The target was a putative pre-16S rRNA nuclease from an unclassified bacterium.

Its sequence: MAKILAIDWGEKKSGLAISDKEARFSFAYALLPSVGLEKEIKKIVKLEEISTVVLGRPRNMDGSLGSQAEKVFKFAEILSKEVNIPIKYEDETGTSSLVKSQMIKEGLHPEKNKDLIDKRAAQLILEGYLNEQNN

The starting nanobody, numbered sequentially along the chain: QVQLQESGGGLVQAGGSLRLSCAASGTISYSNAMGWYRQAPGKEREFVAAITNTGFTNYADSVKGRFTISRDNAKNTVYLQMNSLKPEDTAVYYCAVFVLVPLAGKIKEYWGQGTQVTVSS

A model of the two together, with the target as the first chain:
Amino acid sequence: MAKILAIDWGEKKSGLAISDKEARFSFAYALLPSVGLEKEIKKIVKLEEISTVVLGRPRNMDGSLGSQAEKVFKFAEILSKEVNIPIKYEDETGTSSLVKSQMIKEGLHPEKNKDLIDKRAAQLILEGYLNEQNN
Amino acid sequence: QVQLQESGGGLVQAGGSLRLSCAASGTISYSNAMGWYRQAPGKEREFVAAITNTGFTNYADSVKGRFTISRDNAKNTVYLQMNSLKPEDTAVYYCAVFVLVPLAGKIKEYWGQGTQVTVSS
């Protein structure tokens, strides 16, 4: 029984989501600066007893991996030196647009909740991963 | 502080259906999960189903295909539609809300008082 941490990595800020101890559901966790993020993730992994990190893997509109994915891979390499737990990937496409659509259905204004958009995008990455583990 | 009000339990014949409801009042952070657990006499409390604020659902294997969880985020209310009930589903059903505490990084748990579901053969 261990929690899973998902990261929606960005060049300036990264969204984080975390699961419950039995990996049954997810929460939007934090929005942190990407500078020095690997050190903060190390602290979170210890504090929350994280067993797996899931990184969102962006793809171009044609489905190919592009320069943004390469930056994520570079971050993953740095992070792997700080933590001794598995780092896995979850492909992401259109998560920000989906989050905005969901927020409007809930009566929230996406433009007034920009930090929540980024954190919730990480939550969707985690939920995609959890769904694959349950099937 | 979150308060939970459950309803919908009762006695039903095997093969029948019940719909449980649980309304949460008080202040809930945006990031939360709501769910149902159950406890039969002499057994440990077990997970039944959960749904997050984004609509992601998870079910115990024993209830998949028979139970459906849903929620109304505007009302902070979670529902459990229980179909094809079996005597083995007899238990006290507890509503739960899990809320991430932003500054502490901890998940707080809030529990209802429970509602009895009895399935007769």

All the structures and effects described here were computed, and none was measured in an experiment.

When we introduced Ser31 to Arg, in the binder's CDR1, what we saw was tighter predicted binding. The serine had rested against the target's Ala28 and hydrogen-bonded to its backbone. The arginine lost both contacts and brought its positive charge near the target's Lys119, which ought to repel it. So the contacts did not explain the gain, but this variant became the running best.

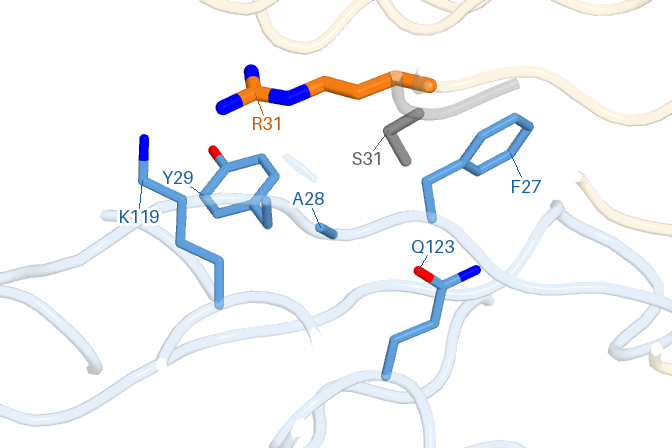
Ser31 to Arg near the target's Ala28, Tyr29 and Lys119, with the old side chain in gray, the new one in orange and target residues in blue. Here and below, any dashes link polar atoms that lie close in one sampled model; the text counts only contacts that most of the models share.

The predicted consequence of Phe98 to Leu, in CDR3, was weakened binding. The phenylalanine had lain against two target rings, Phe25 and Phe27, and leucine reached only Phe25. Elsewhere, the binder's Thr52 slipped off Phe25, while its Thr54 picked up the target's Gln123. Leucine is hydrophobic too, but it probably lacked the broad, flat face needed to span both rings.

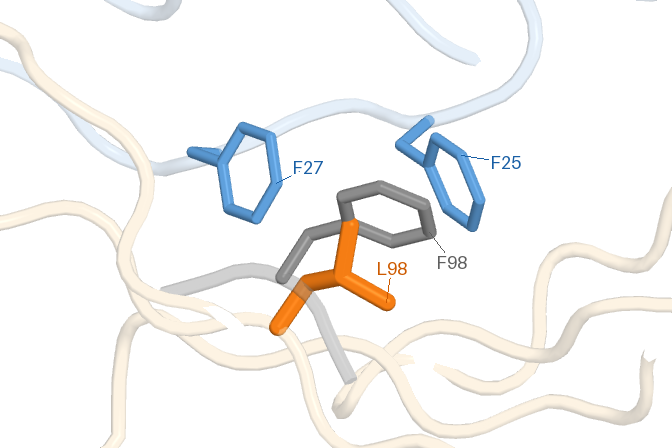
Phe98 to Leu beside the target's Phe25 and Phe27.

With the binder carrying Leu100 to His, also in CDR3, its computed affinity fell. Histidine touched the same target residues as leucine had: Ile18, Phe27 and Tyr29. Farther away, the binder's Lys64 lost a hydrogen bond to the backbone of the target's Asn134. The patch under position 100 is largely nonpolar, and it may have offered a polar ring little in return for shedding its water.

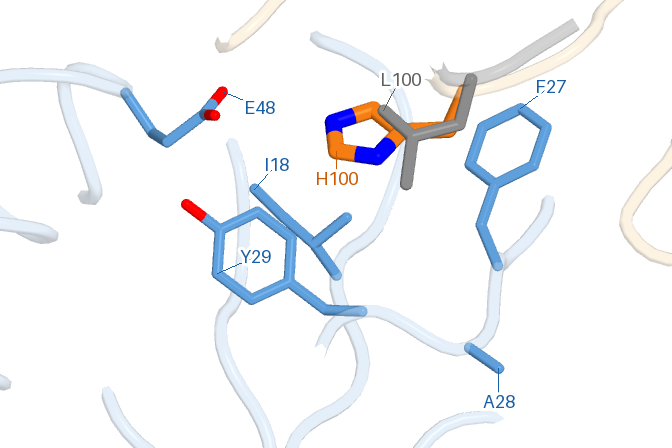
Leu100 to His among the target's Ile18, Phe27 and Tyr29.

When we put in Ala50 to Phe, in CDR2, we saw far looser binding in the prediction. The alanine's methyl group had sat against the target's Phe25. With phenylalanine there, the binder could not be placed on the target with any confidence, so we had no new contacts to read. Most likely there was no room for a second ring at so close a contact.

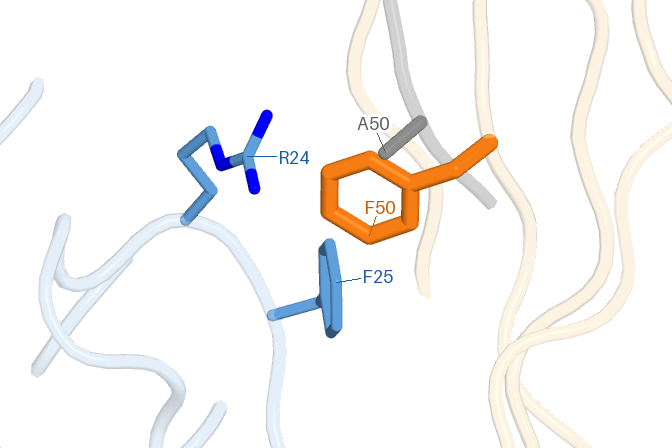
Ala50 to Phe near the target's Arg24 and Phe25.

The modelled consequence of Thr52 to Trp, in the same loop, was greatly weakened binding. Threonine had done two jobs, leaning on the target's Phe25 and hydrogen-bonding to its Glu127. The tryptophan variant gave no reliable complex. A plausible reading was that the bulky indole crowded the site while also removing the hydroxyl that suited the glutamate.

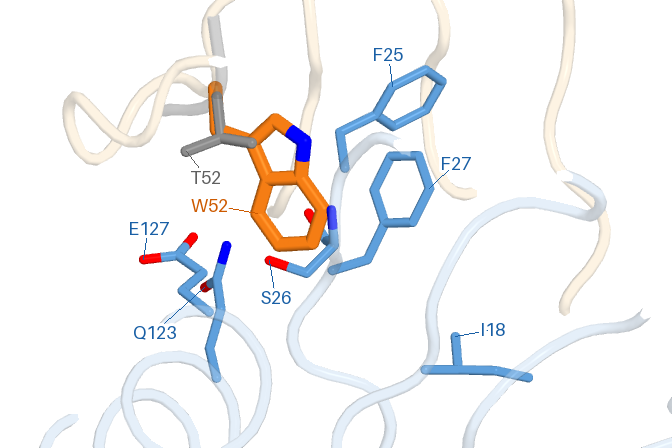
Thr52 to Trp, laid onto the earlier design's pose, with the target's Phe25, Phe27 and Glu127.

Once the binder carried Asn58 to Gln, in CDR2, its predicted affinity dropped. Asparagine had nestled against the target's Arg24 and made hydrogen bonds to that residue's backbone and to Asn134. Glutamine merely grazed Arg24, Leu130 and Asn134. The binder's Lys64 also lost its bond to Asn134, although Thr54 gained a contact with the target's Gln123. Both side chains end in an amide, so the extra methylene probably carried that group past its partners.

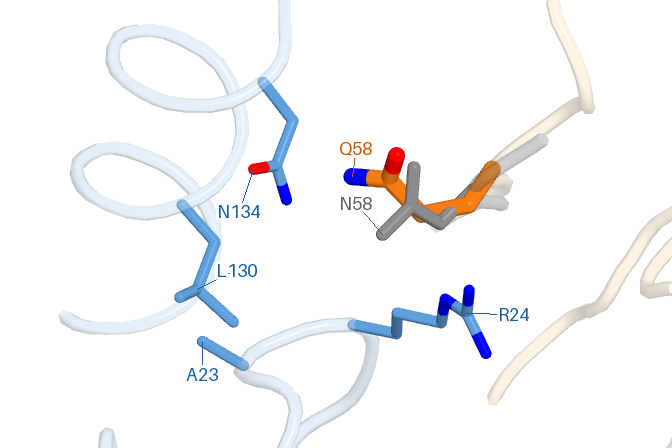
Asn58 to Gln near the target's Arg24, Leu130 and Asn134.

When we introduced Ala104 to Lys, in CDR3, predicted binding stayed about steady. Alanine had only brushed the target's Glu48, and lysine made no lasting contact at all. You might have expected a salt bridge, but a nearby opposite charge does not guarantee one. We kept the alanine.

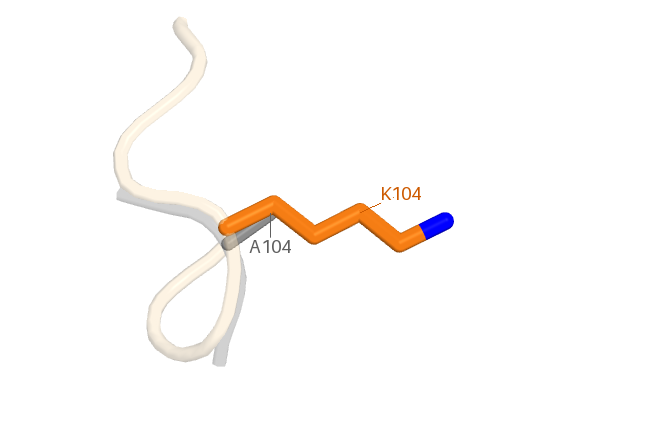
Ala104 to Lys, with no target residue close enough to be drawn.

The computed consequence of Thr54 to Lys, in CDR2, was much weaker binding. In the running best, this threonine touched the target's Gln102 and hydrogen-bonded to Glu127. With lysine, no trustworthy arrangement of the two proteins emerged. Its charge could in principle suit Glu127, but the long chain may have been unable to replace a short, well-placed hydroxyl, particularly with the target's positive Arg120 nearby.

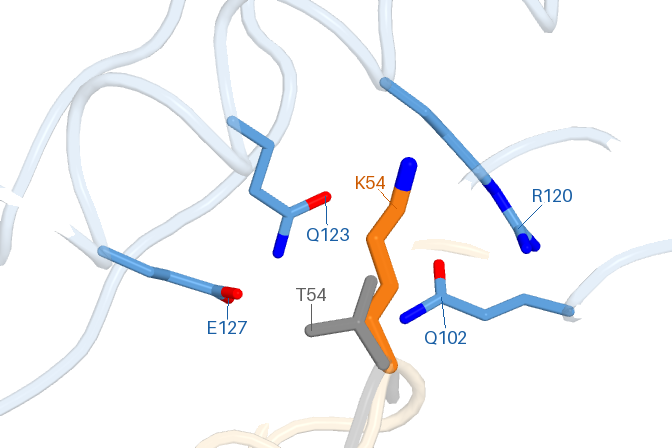
Thr54 to Lys, laid onto the earlier design's pose, with the target's Gln102, Arg120 and Glu127.

With Leu100 to Tyr in the binder, its modelled affinity declined. Tyrosine kept leucine's contacts with the target's Ile18, Phe27 and Tyr29, and even added a hydrogen bond to Glu48. The contacts alone therefore did not account for the loss. As with histidine, a more polar side chain of a different shape may have suited this patch less well.

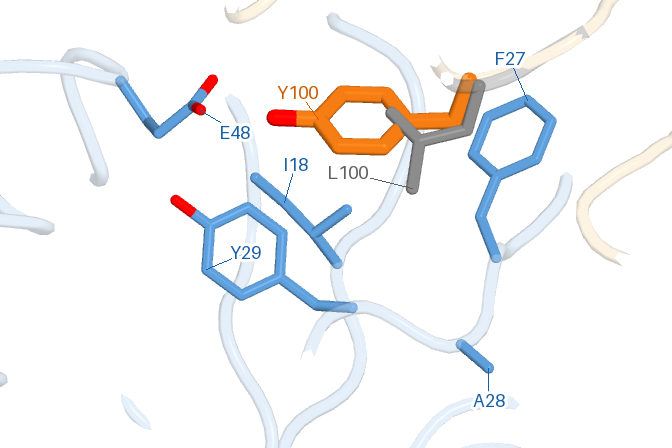
Leu100 to Tyr with the target's Ile18, Phe27, Tyr29 and Glu48.

When we tried Leu100 to Gln, what we saw was looser predicted binding. Glutamine met the same three target residues, and other contacts appeared: the binder's Arg31 touched Ala28, while its Pro102 and the backbone of its Leu103 engaged Tyr29. Those gains were evidently not enough. Histidine, tyrosine and glutamine had each brought a polar group to this position, which suggested that leucine's pure hydrocarbon character mattered.

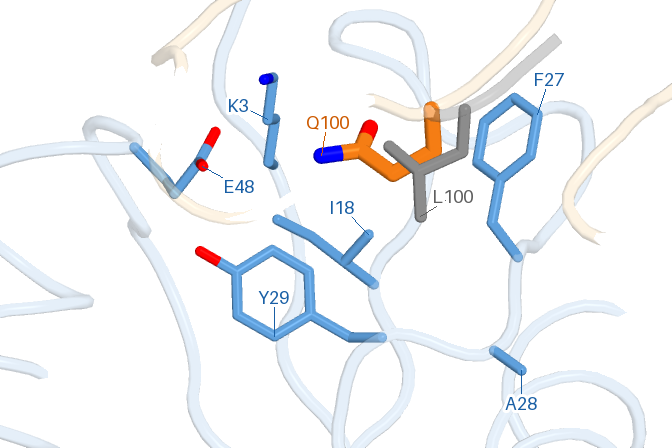
Leu100 to Gln beside the target's Ile18, Phe27 and Tyr29.

The predicted consequence of Tyr30 to Asn, in CDR1, was essentially preserved binding. Tyrosine had rested on the target's Leu116, which the smaller asparagine hardly reached. Meanwhile the binder's Arg31 gained a hydrogen bond to the backbone of the target's Tyr29. Either the ring contributed little or the new bond made up for it, and the running best kept its tyrosine.

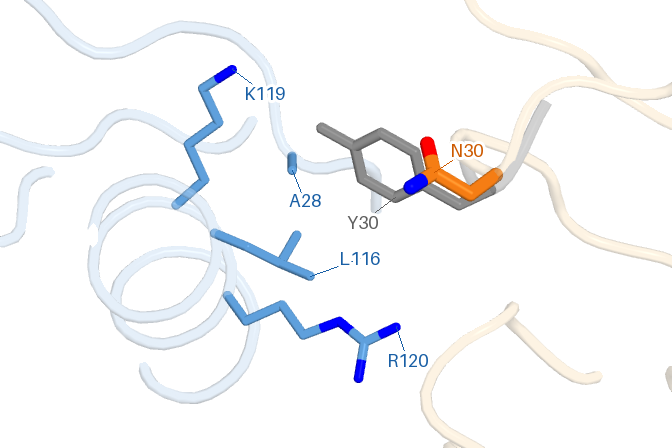
Tyr30 to Asn near the target's Leu116 and Arg120.

With the binder carrying Ala104 to Gly, its computed affinity held about level. Alanine had skimmed the target's Glu48, and glycine skimmed both Leu47 and Glu48. The binder's Gly105 gained a backbone hydrogen bond to Glu48, and its Thr54 touched Gln123, with no clear benefit. Taken with the lysine variant, this suggested that the side chain at 104 mattered little, and alanine stayed.

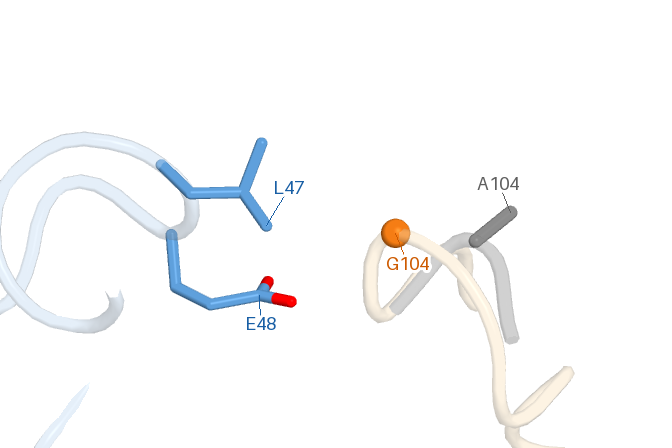
Ala104 to Gly next to the target's Leu47 and Glu48.

When we introduced Lys106 to Leu, in the binder's CDR3, we saw tighter binding in the model. Lysine had held no stable contact, and leucine made only a glancing one with the target's Glu48. The larger changes were elsewhere, around the target's Tyr29. The binder's Arg31 bonded to its backbone, and Leu103 both lay against it and made a backbone hydrogen bond to it. The substitution may thus have acted indirectly, by settling the loop, though similar contacts had appeared before without a gain. This variant became the running best, now carrying Arg31 and Leu106.

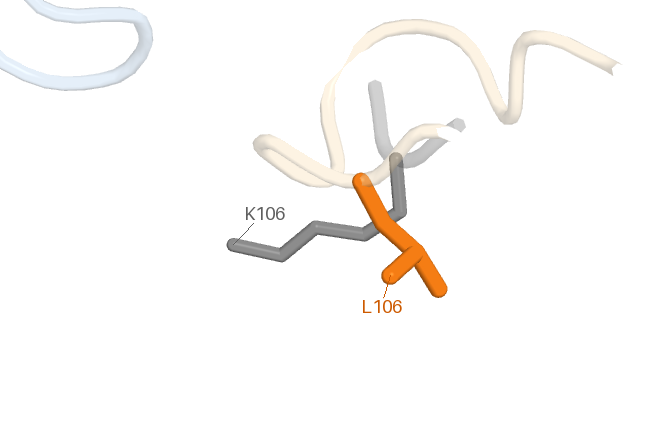
Lys106 to Leu in the binder, with no target residue near enough to be drawn.

The modelled consequence of Phe56 to Arg, in CDR2, was weakened binding. Phenylalanine had covered Glu127, Leu130 and Asn131 on a target helix. Arginine still lay against the first two, and it hydrogen-bonded to Asn131 and the backbone of Arg24. However, the binder's Thr52 lost Phe25, and its Lys64 lost the bond to Asn134. The new hydrogen bonds apparently could not repay the loss of the ring and the disturbance around it.

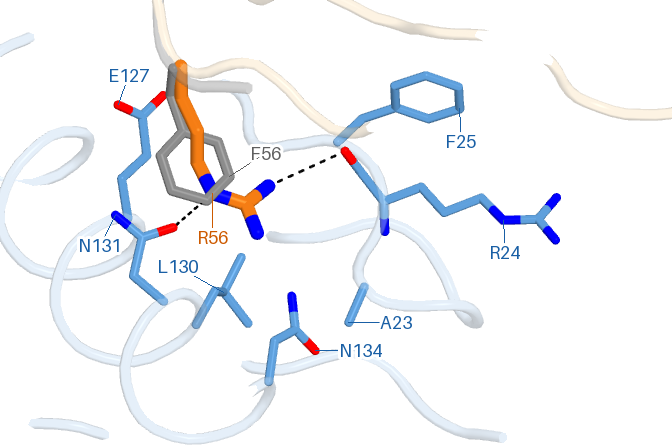
Phe56 to Arg with the target's Arg24, Glu127, Leu130 and Asn131.

Once the binder carried Leu103 to Tyr, in CDR3, its predicted affinity rose. Leucine had engaged only the target's Tyr29, through its side chain and a backbone hydrogen bond. Tyrosine kept both interactions, extended onto Ile44 and Leu47 in a target helix, and added a backbone hydrogen bond to Glu48. The larger ring seemed to cover hydrophobic surface that leucine had left unused. Tyr103 joined Arg31 and Leu106 in the running best.

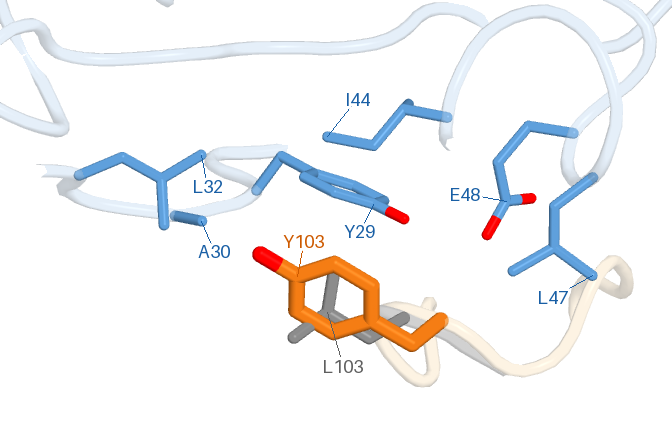
Leu103 to Tyr with the target's Tyr29, Ile44, Leu47 and Glu48.

When we put in Phe56 to Tyr, predicted binding remained about the same. Tyrosine preserved phenylalanine's contacts with the target's Glu127 and Asn131 and added a hydrogen bond to the Asn131 backbone. Set beside the arginine variant, this suggested that the aromatic ring was what counted here, more than extra hydrogen bonds. Phenylalanine stayed in place.

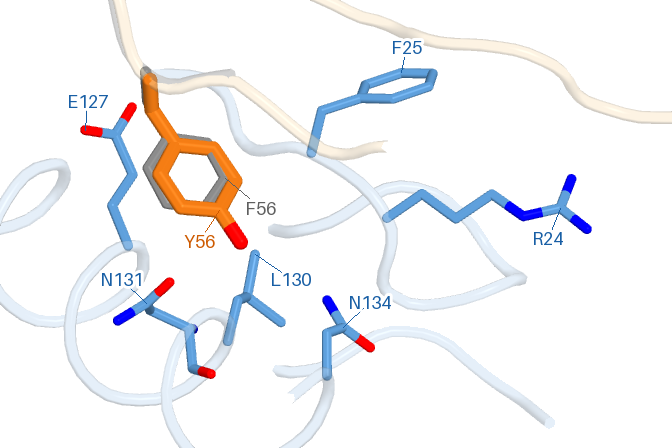
Phe56 to Tyr beside the target's Glu127 and Asn131.

The computed consequence of Phe98 to His was largely preserved binding. Like phenylalanine, histidine touched both Phe25 and Phe27 of the target, whereas leucine had reached only one. A flat ring therefore seemed more important at this position than hydrophobicity alone. With no clear gain, the substitution was not carried forward.

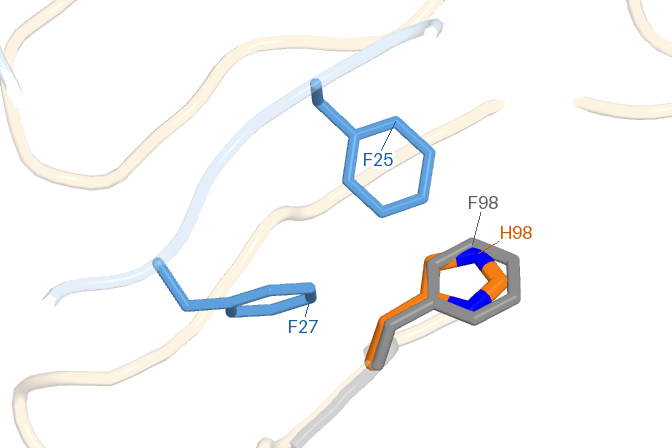
Phe98 to His against the target's Phe25 and Phe27.

The best design overall combined Ser31 to Arg, Lys106 to Leu and Leu103 to Tyr. It was predicted to bind far better than the starting nanobody, with a confidently modelled interface. In that complex, the binder's Arg31 hydrogen-bonded to the backbones of the target's Ala28 and Tyr29, although it remained close to Lys119.

Its sequence: QVQLQESGGGLVQAGGSLRLSCAASGTISYRNAMGWYRQAPGKEREFVAAITNTGFTNYADSVKGRFTISRDNAKNTVYLQMNSLKPEDTAVYYCAVFVLVPYAGLIKEYWGQGTQVTVSS

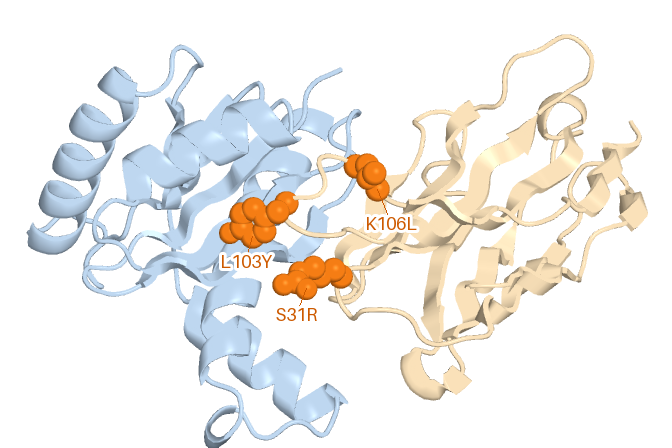
The whole final complex, with the target in pale blue, the binder in pale orange and the side chains that differ from the start as orange spheres.

So what did this target want from a binder? Above all, the predictions favored a close fit over its Phe25, Phe27 and Tyr29. On the binder, that meant a small alanine at 50, a flat ring at 98, a nonpolar leucine at 100, and a tyrosine at 103 reaching to the target's Ile44 and Leu47. They also favored short polar side chains, with threonines at 52 and 54 bonding to the target's Glu127 and asparagine at 58 bonding to its Arg24 backbone, alongside an aromatic residue at 56. Arginine at 31 and leucine at 106 were preferred for less certain reasons, while positions 30 and 104 tolerated the changes tried.

The predictions argued most strongly against bulky or long side chains at binder positions 50, 52 and 54. They also disfavored polar groups at 100, a longer amide at 58, and giving up the ring at 56 or 98, even where the replacement brought new hydrogen bonds.